Client: The target is a bacterial pyridoxamine 5'-phosphate oxidase N-terminal domain-containing protein. How does the starting minibinder sit on it?

Target: MDLRVIEKFVNRQKVSFICSIDENGFPNVKAMLKPRKVNGLKEFYFSTNTSSLRVKQFRSNPNASIYFYRKGLIKYTGIMLVGRMEVLIDQETKDMIWERGDTMFYKKGVTDPDYCVLKFTAECGRYYCDLKTESFEV

Starting binder: SPENTPEAKKQKKKARKILKIVLALKKLLIKSGKKTGDVRDAMMLLNDIEESVEKVLNNKLKSEIEMIEVVMEAEVDLIIAFMMLQN

In silico complex, binder last:
């Protein structure tokens, strides 16, 4: 398995699905835009609301997965990464991930307390392509 | 011409329905005044959907297969935009 093929696939996707664990131990799933910064298949950074349910859940239980997919007419490709999610609120990280245009949604700008960063660190994954599945370590 | 086939007409009909929903949802989100990252994500995806379906409606695609793929992706992305708005 060439992880560079998987990395290229992930980098082409527009959306991410994020899985968190709720207070009752059940998985919850949320859609988000693609990560704002990605280091290989190891680290993924997202912009989200500090007040959101997912942040509350990740603060209580950092166990997470993320999922990317592509649906063609016949061919389906998907990848699940399993790892841990950190909620980052330090200004250095917030500055790094902040994008122009976020000001429309965060009135106080990059220092807005309701703006935070999620950092996902992958440990392993499962790649599905053309009815075949492969597991891998990151 | 691939833009004038029965299949192309079918895809344009789907694209018009998607566009109406996208424009209505964008208007509702703007009127709500909500300024959150979830609304940002949904609005950005809705803008992408709008661009994609406009290419279908304006005959900017090279083939009937490409039209089908773009409309199919737009249908799925619209569902995802609704998912982005869930807390």
């Amino acid at each position: 398995m060439d992880l560079r093929v998987i990395e290229k696939f992930v980098n082409r996707q527009k959306v991410s699905f994020i899985c968190s664990i709720d207070e009752n131990g059940f998985p919850n799933v949320k859609a988000m835009l693609k990560p704002r910064k990605v280091n290989g298949l190891k680290e993924f950074y997202f912009s989200t609301n500090t007040s959101s349910l997912r942040v509350k859940q990740f603060r209580s239980n950092p166990n997470a997965s993320i999922y990317f997919y592509r649906k063609g007419l016949i061919k389906y490709t998907g990848i699940m990464l399993v790892g841990r999610m950190e909620v980052l609120i330090d200004q250095e990280t917030k500055d790094m991930i902040w994008e122009r245009g976020d000001t429309m949604f965060y009135k106080k700008g990059v220092t807005d307390p309701d703006y935070c960063v999620l950092k996902f660190t992958a440990e392993c994954g499962r790649y599905y392509c053309d009815l075949k599945t492969e597991s891998f370590e990151v | 011409s691939p833009e004038n086939t029965p299949e192309a007409k079918k895809q344009k009909k789907k694209a018009r329905k998607i566009l109406k929903i996208v424009l209505a949802l964008k208007k509702l989100l703007i009127k709500s005044g909500k300024k959150t990252g979830d609304v940002r994500d949904a609005m950005m995806l809705l803008n992408d959907i709008e661009e994609s379906v406009e290419k279908v409606l304006n005959n900017k695609l090279k083939s009937e297969i490409e039209m089908i793929e773009v409309v199919m992706e737009a249908e799925v992305d619209l569902i995802i935009a609704f998912m982005m708005l869930q807390n």

Consultant: Every structure and binding outcome here is computed, not measured. The binder's second helix lies against target Leu33 and Phe105, and its third covers target Val15, Phe17 and Ala31, reaching to Leu73. Salt bridges join binder carboxylates to target Lys14, Lys30, Arg54 and Arg70.

Client: What does R40H do in the binder's second helix?

Consultant: It is predicted to improve binding, and becomes the template. Arg40 bonds to target Ser47 and Asp102 but sits near the like charge of target Arg36. Histidine gives up those bonds and still rests on target Phe105, so relief of repulsion may outweigh the loss.

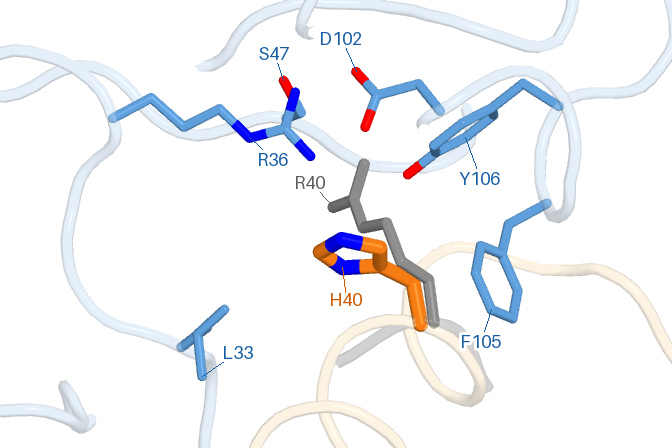
R40H near target Arg36, Asp102 and Phe105, with the old side chain gray, the new one orange and target residues blue. In every panel, a dashed line is a polar contact in that particular model; the discussion ignores those that don't recur across predictions.

Client: And L85V, in the third helix?

Consultant: Predicted affinity falls, so leucine stays. Leu85 only grazes target Lys30, and valine makes no lasting contact. Binder Met83 also loses target Phe17, perhaps because a β-branched residue unsettles the helix end.

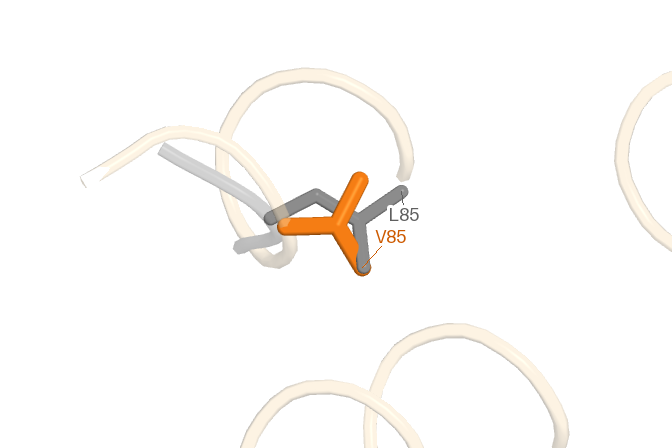
L85V, with no target residue close enough to draw.

Client: What about H40W+M43Q+E69D?

Consultant: The set is predicted to destabilize the complex greatly and is dropped. Trp40 still meets target Phe105, but polar Gln43 largely loses methionine's contact with that ring. The shorter Asp69 leaves target Leu73, and binder Met83 leaves target Ala31. Thinner nonpolar packing is a plausible cause, though no single substitution can be blamed.

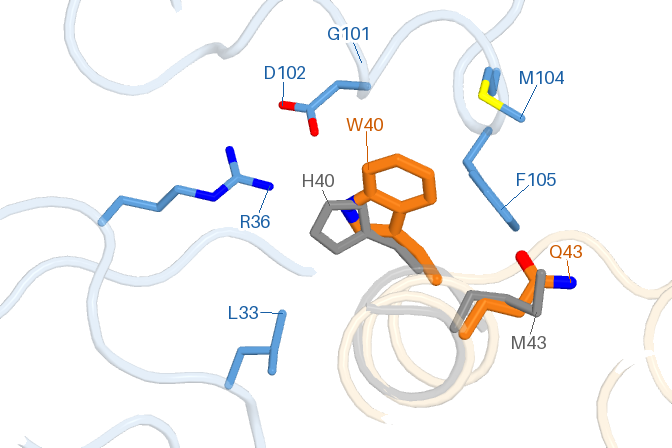
H40W and M43Q near target Arg36, Met104 and Phe105.

Client: How does G37P+M84L fare?

Consultant: Predicted affinity falls sharply, and the template stands. In it, the Gly37 backbone bonds to target Asn49, while Met84 nestles among target Val15, Ala31, Met32 and Leu33. The variant has no reliable placement, so I can only suggest that proline constrains the backbone or that branched leucine fits poorly.

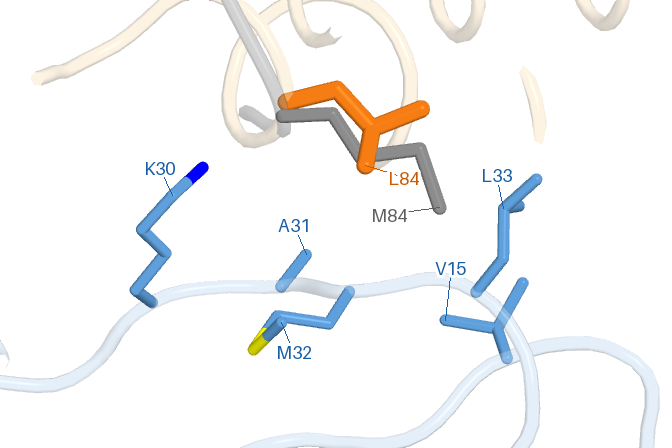
M84L beside target Val15, Ala31, Met32 and Leu33.

Client: What happens with G37K+D41E+Q86F?

Consultant: It is predicted to impair binding severely and is not kept. Lys37 trades glycine's bond to target Asn49 for one to Ser47, bringing positive charge near target Arg36. Glu41 retains aspartate's contacts with target Leu33, but Phe86 loses the backbone bond to target Lys30. Binder Asn87 gains a bond to target Val29, yet packing on target Phe105 and Val15 thins, suggesting a shifted fit.

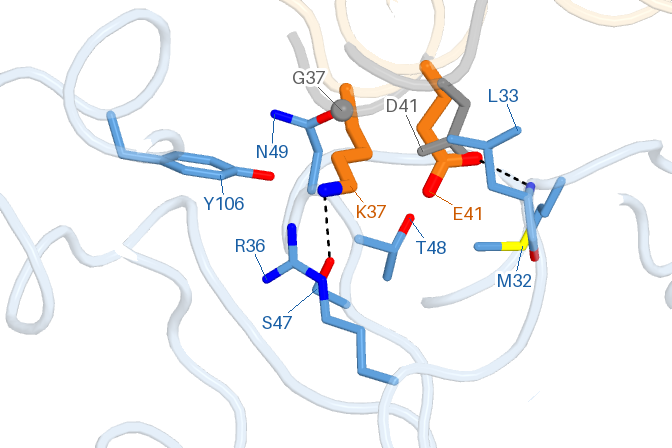
G37K and D41E near target Leu33, Arg36, Ser47 and Asn49.

Client: And D41Q alone?

Consultant: This is predicted to destabilize the complex strongly, so aspartate remains. Asp41, in the second helix, lies against target Leu33 and hydrogen-bonds to its backbone. Glutamine is longer and neutral, and either difference could matter; the prediction is too uncertain to show new contacts.

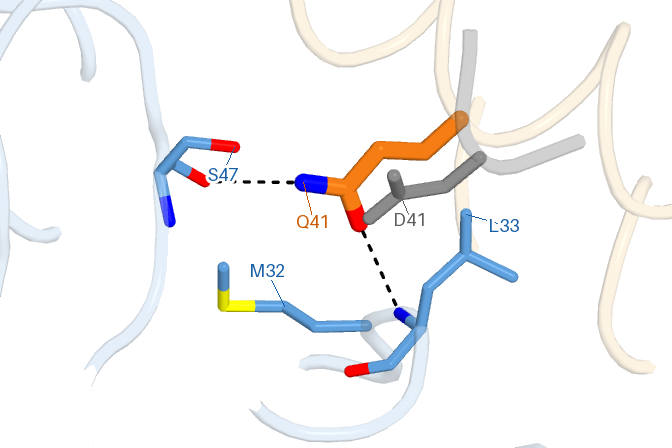
D41Q beside target Met32, Leu33 and Ser47.

Client: What comes of T36D+D77Y+M84R?

Consultant: A steep fall in predicted affinity, leaving the template unchanged. Loop residue Thr36 only brushes target Asn49 and Phe105, Asp77 pairs with target Lys14, and Met84 occupies a nonpolar patch. Burying arginine there would probably be costly, but the variant's position is unresolved and the substitutions cannot be separated.

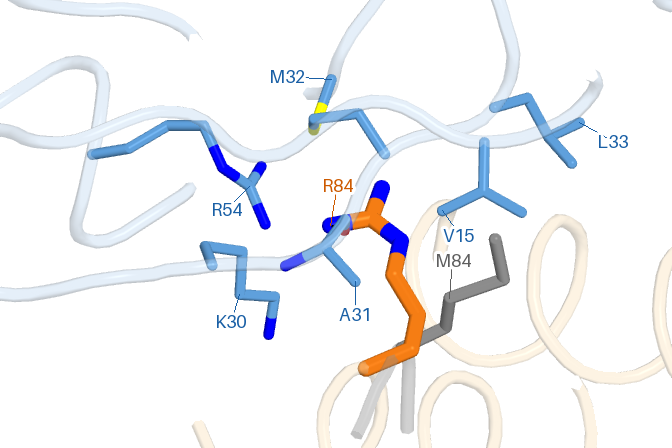
M84R near target Val15, Lys30, Ala31 and Leu33.

Client: How about H40I+E69R?

Consultant: The pair is predicted to impair binding badly and is discarded. It replaces the histidine ring against target Phe105 with a branched chain, and reverses the charge beside target Leu73. Arginine may be unwelcome near target Arg70 and Lys71, though no dependable arrangement emerges to check that.

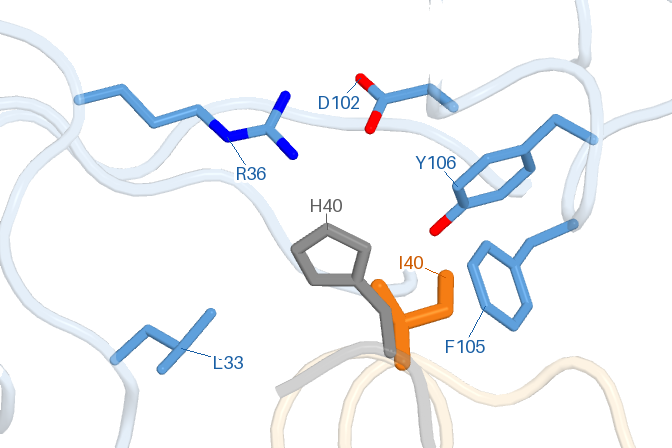
H40I near target Arg36, Asp102 and Phe105.

Client: What does D41S give?

Consultant: Predicted affinity falls a long way, so Asp41 stays. Serine still touches target Leu33 but loses the bond to its backbone, and binder Val39 comes off target Phe105. Serine may be too short, or the carboxylate itself may be needed to seat this helix.

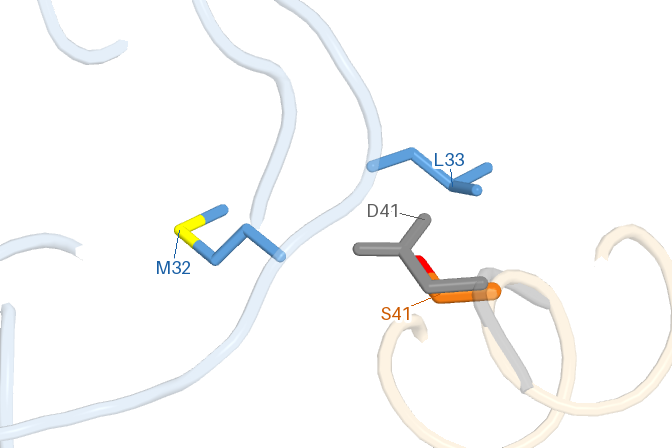
D41S beside target Met32 and Leu33.

Client: And D41E+E69A+Q86H?

Consultant: These are predicted to destabilize the complex markedly, and none is retained. They lengthen the acid at target Leu33, trim the side chain at target Leu73, and alter the residue whose backbone bonds to target Lys30. With no trustworthy model of the complex, the cause remains open.

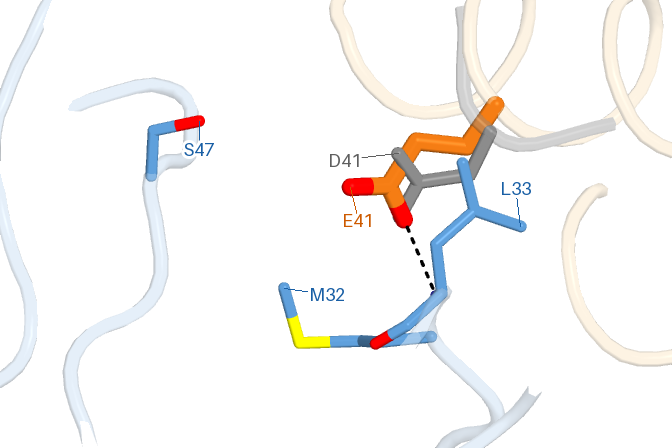
D41E near target Met32, Leu33 and Ser47.

Client: What about D38Y+D41F+E69Y?

Consultant: They are predicted to impair binding heavily, and the template holds. Aromatic rings replace the acids at target Leu33 and Leu73, along with Asp38, which forms salt bridges with target Lys30 and Arg54. No convincing docking results; added bulk and lost negative charge are both possible reasons.

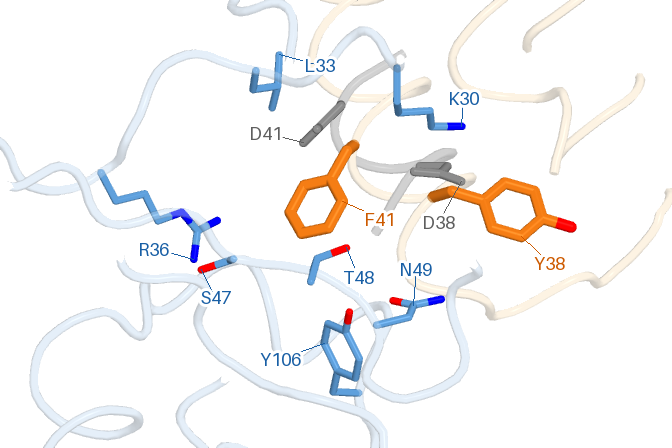
D38Y and D41F near target Lys30, Leu33, Arg36 and Asn49.

Client: How does V76Q+N87D do?

Consultant: It is predicted to stabilize the complex and becomes the template. Val76, in the third helix, simply leans on target Tyr69, whereas glutamine hydrogen-bonds to it. At the C-terminus, Asn87 skims target Lys30, while aspartate lies against target Leu53 and bonds to its backbone. Either new polar contact could account for the gain.

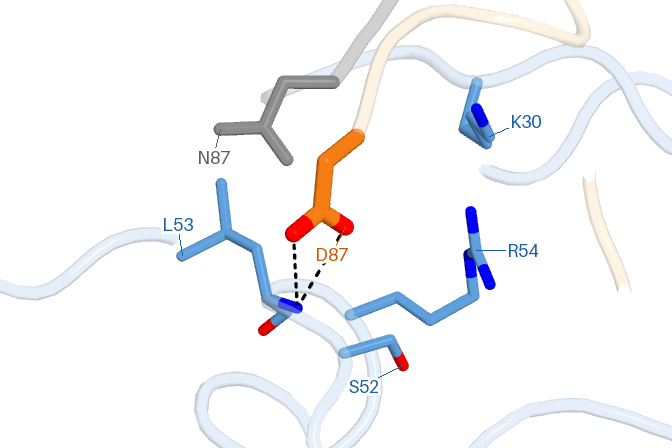
N87D near target Lys30, Leu53 and Arg54.

Client: And I68M, in the third helix?

Consultant: Predicted affinity is essentially unchanged, so isoleucine stays. Both side chains rest on target Leu73, suggesting that either nonpolar shape serves. Binder Gln76 picks up a bond to the backbone of target Lys71, without evident benefit.

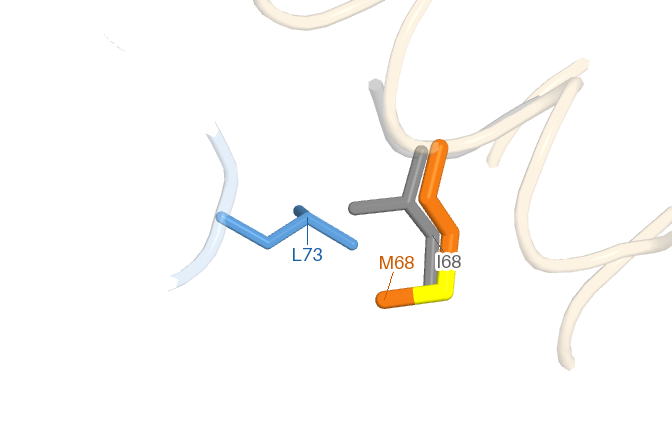
I68M beside target Leu73.

Client: What does T36N+D77L+Q86E do?

Consultant: Predicted affinity rises, making this the template. Asn36 and Glu86 preserve their predecessors' backbone bonds to target Phe105 and Lys30, respectively. Leu77 gives up the salt bridge to target Lys14 and only lightly touches that residue and Val15. Binder Glu73 also loses target Lys14, and binder Glu69 leaves target Leu73, but binder Met44 gains target Phe105. That packing, or Glu86's charge near target Lys30, may help, though the contacts don't clearly explain the gain.

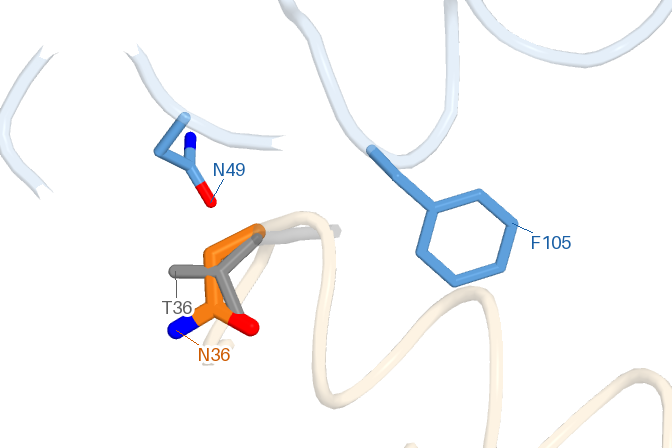
T36N beside target Asn49 and Phe105.

Client: What about I80V+E86K?

Consultant: The pair is predicted to leave binding about the same and is not adopted. The smaller Val80 keeps target Val15 and Phe17 but loses Tyr69. Lys86 maintains the backbone bond to target Lys30 despite the charge reversal, which argues against charge there being decisive.

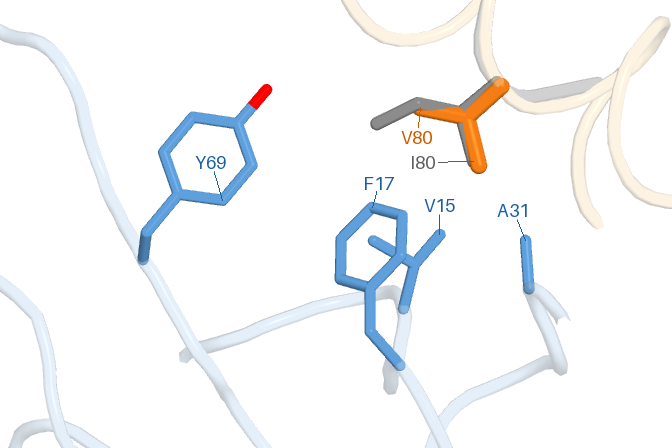
I80V among target Val15, Phe17, Ala31 and Tyr69.

Client: And E3N+G37S+K55A?

Consultant: Predicted affinity holds about level, as does the template. Binder positions 3 and 55 make no persistent target contact before or after. Ser37 keeps glycine's backbone bond and adds hydrogen bonds to target Thr48 and Asn49, while binder Asn36 loses its bond to target Phe105. These effects may cancel.

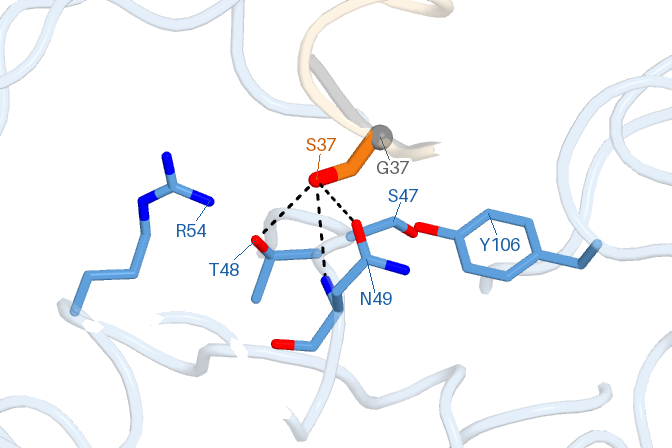
G37S near target Ser47, Thr48 and Asn49.

Client: What happens with D41H?

Consultant: It is predicted to destabilize the complex severely and is set aside. Histidine touches target Leu33 but bonds to target Ser47 instead of the Leu33 backbone. Binder His40 switches from target Arg36 to Asp102, binder Asn36 and Val39 lose target Phe105, and binder Glu73 regains target Lys14. As with glutamine and serine, losing the short carboxylate seems costly.

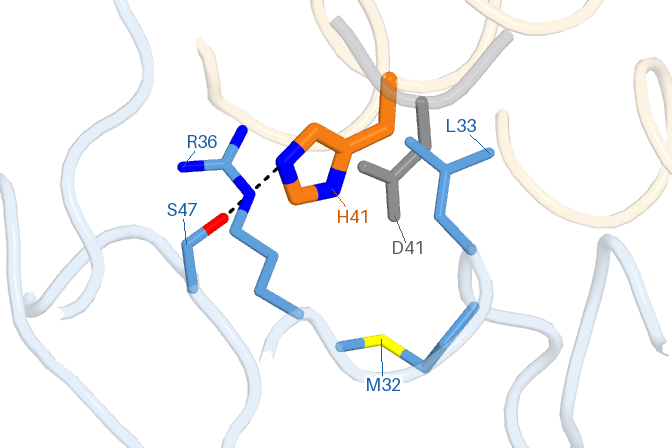
D41H near target Leu33, Arg36 and Ser47.

Client: Which design is best overall?

Consultant: The one carrying T36N+R40H+V76Q+D77L+Q86E+N87D. Its interface is modelled with confidence, and its predicted binding is far better than the starting design's.

Final binder: SPENTPEAKKQKKKARKILKIVLALKKLLIKSGKKNGDVHDAMMLLNDIEESVEKVLNNKLKSEIEMIEVVMEAEQLLIIAFMMLED

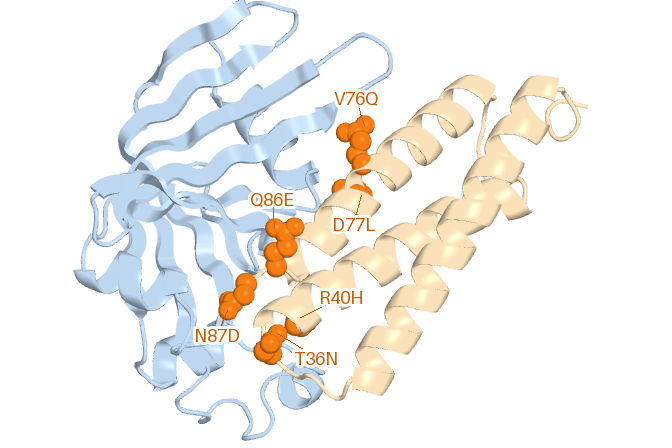
The final complex, with the target pale blue, the binder pale orange and side chains that differ from the start as orange spheres.

Client: So what does this target want from a binder?

Consultant: The predictions most clearly favor aspartate at binder position 41, bonded to the backbone of target Leu33, and histidine over arginine at 40, between target Arg36 and Phe105. Around them, the best design puts nonpolar Val39, Met43 and Met44 on target Phe105, and Leu45, Ile80 and Met84 on the patch around target Val15. Its polar contacts include Asp38 with target Lys30, Glu73 with target Arg70, and Gln76, now with the backbone of target Lys71. Gln76 and Asp87 are favored as a pair, though the latter's contact with target Leu53 does not persist.

Glycine or serine appears to suit binder position 37, and a nonpolar residue suits 68. Position 86 tolerates either charge, while the salt bridges to target Lys14 look dispensable. The predictions argue against replacing Asp41, putting valine at 85, or placing positive charge near target Arg36. Replacing binder Met84 or Glu69 also looks risky, although that evidence comes only from combined substitutions.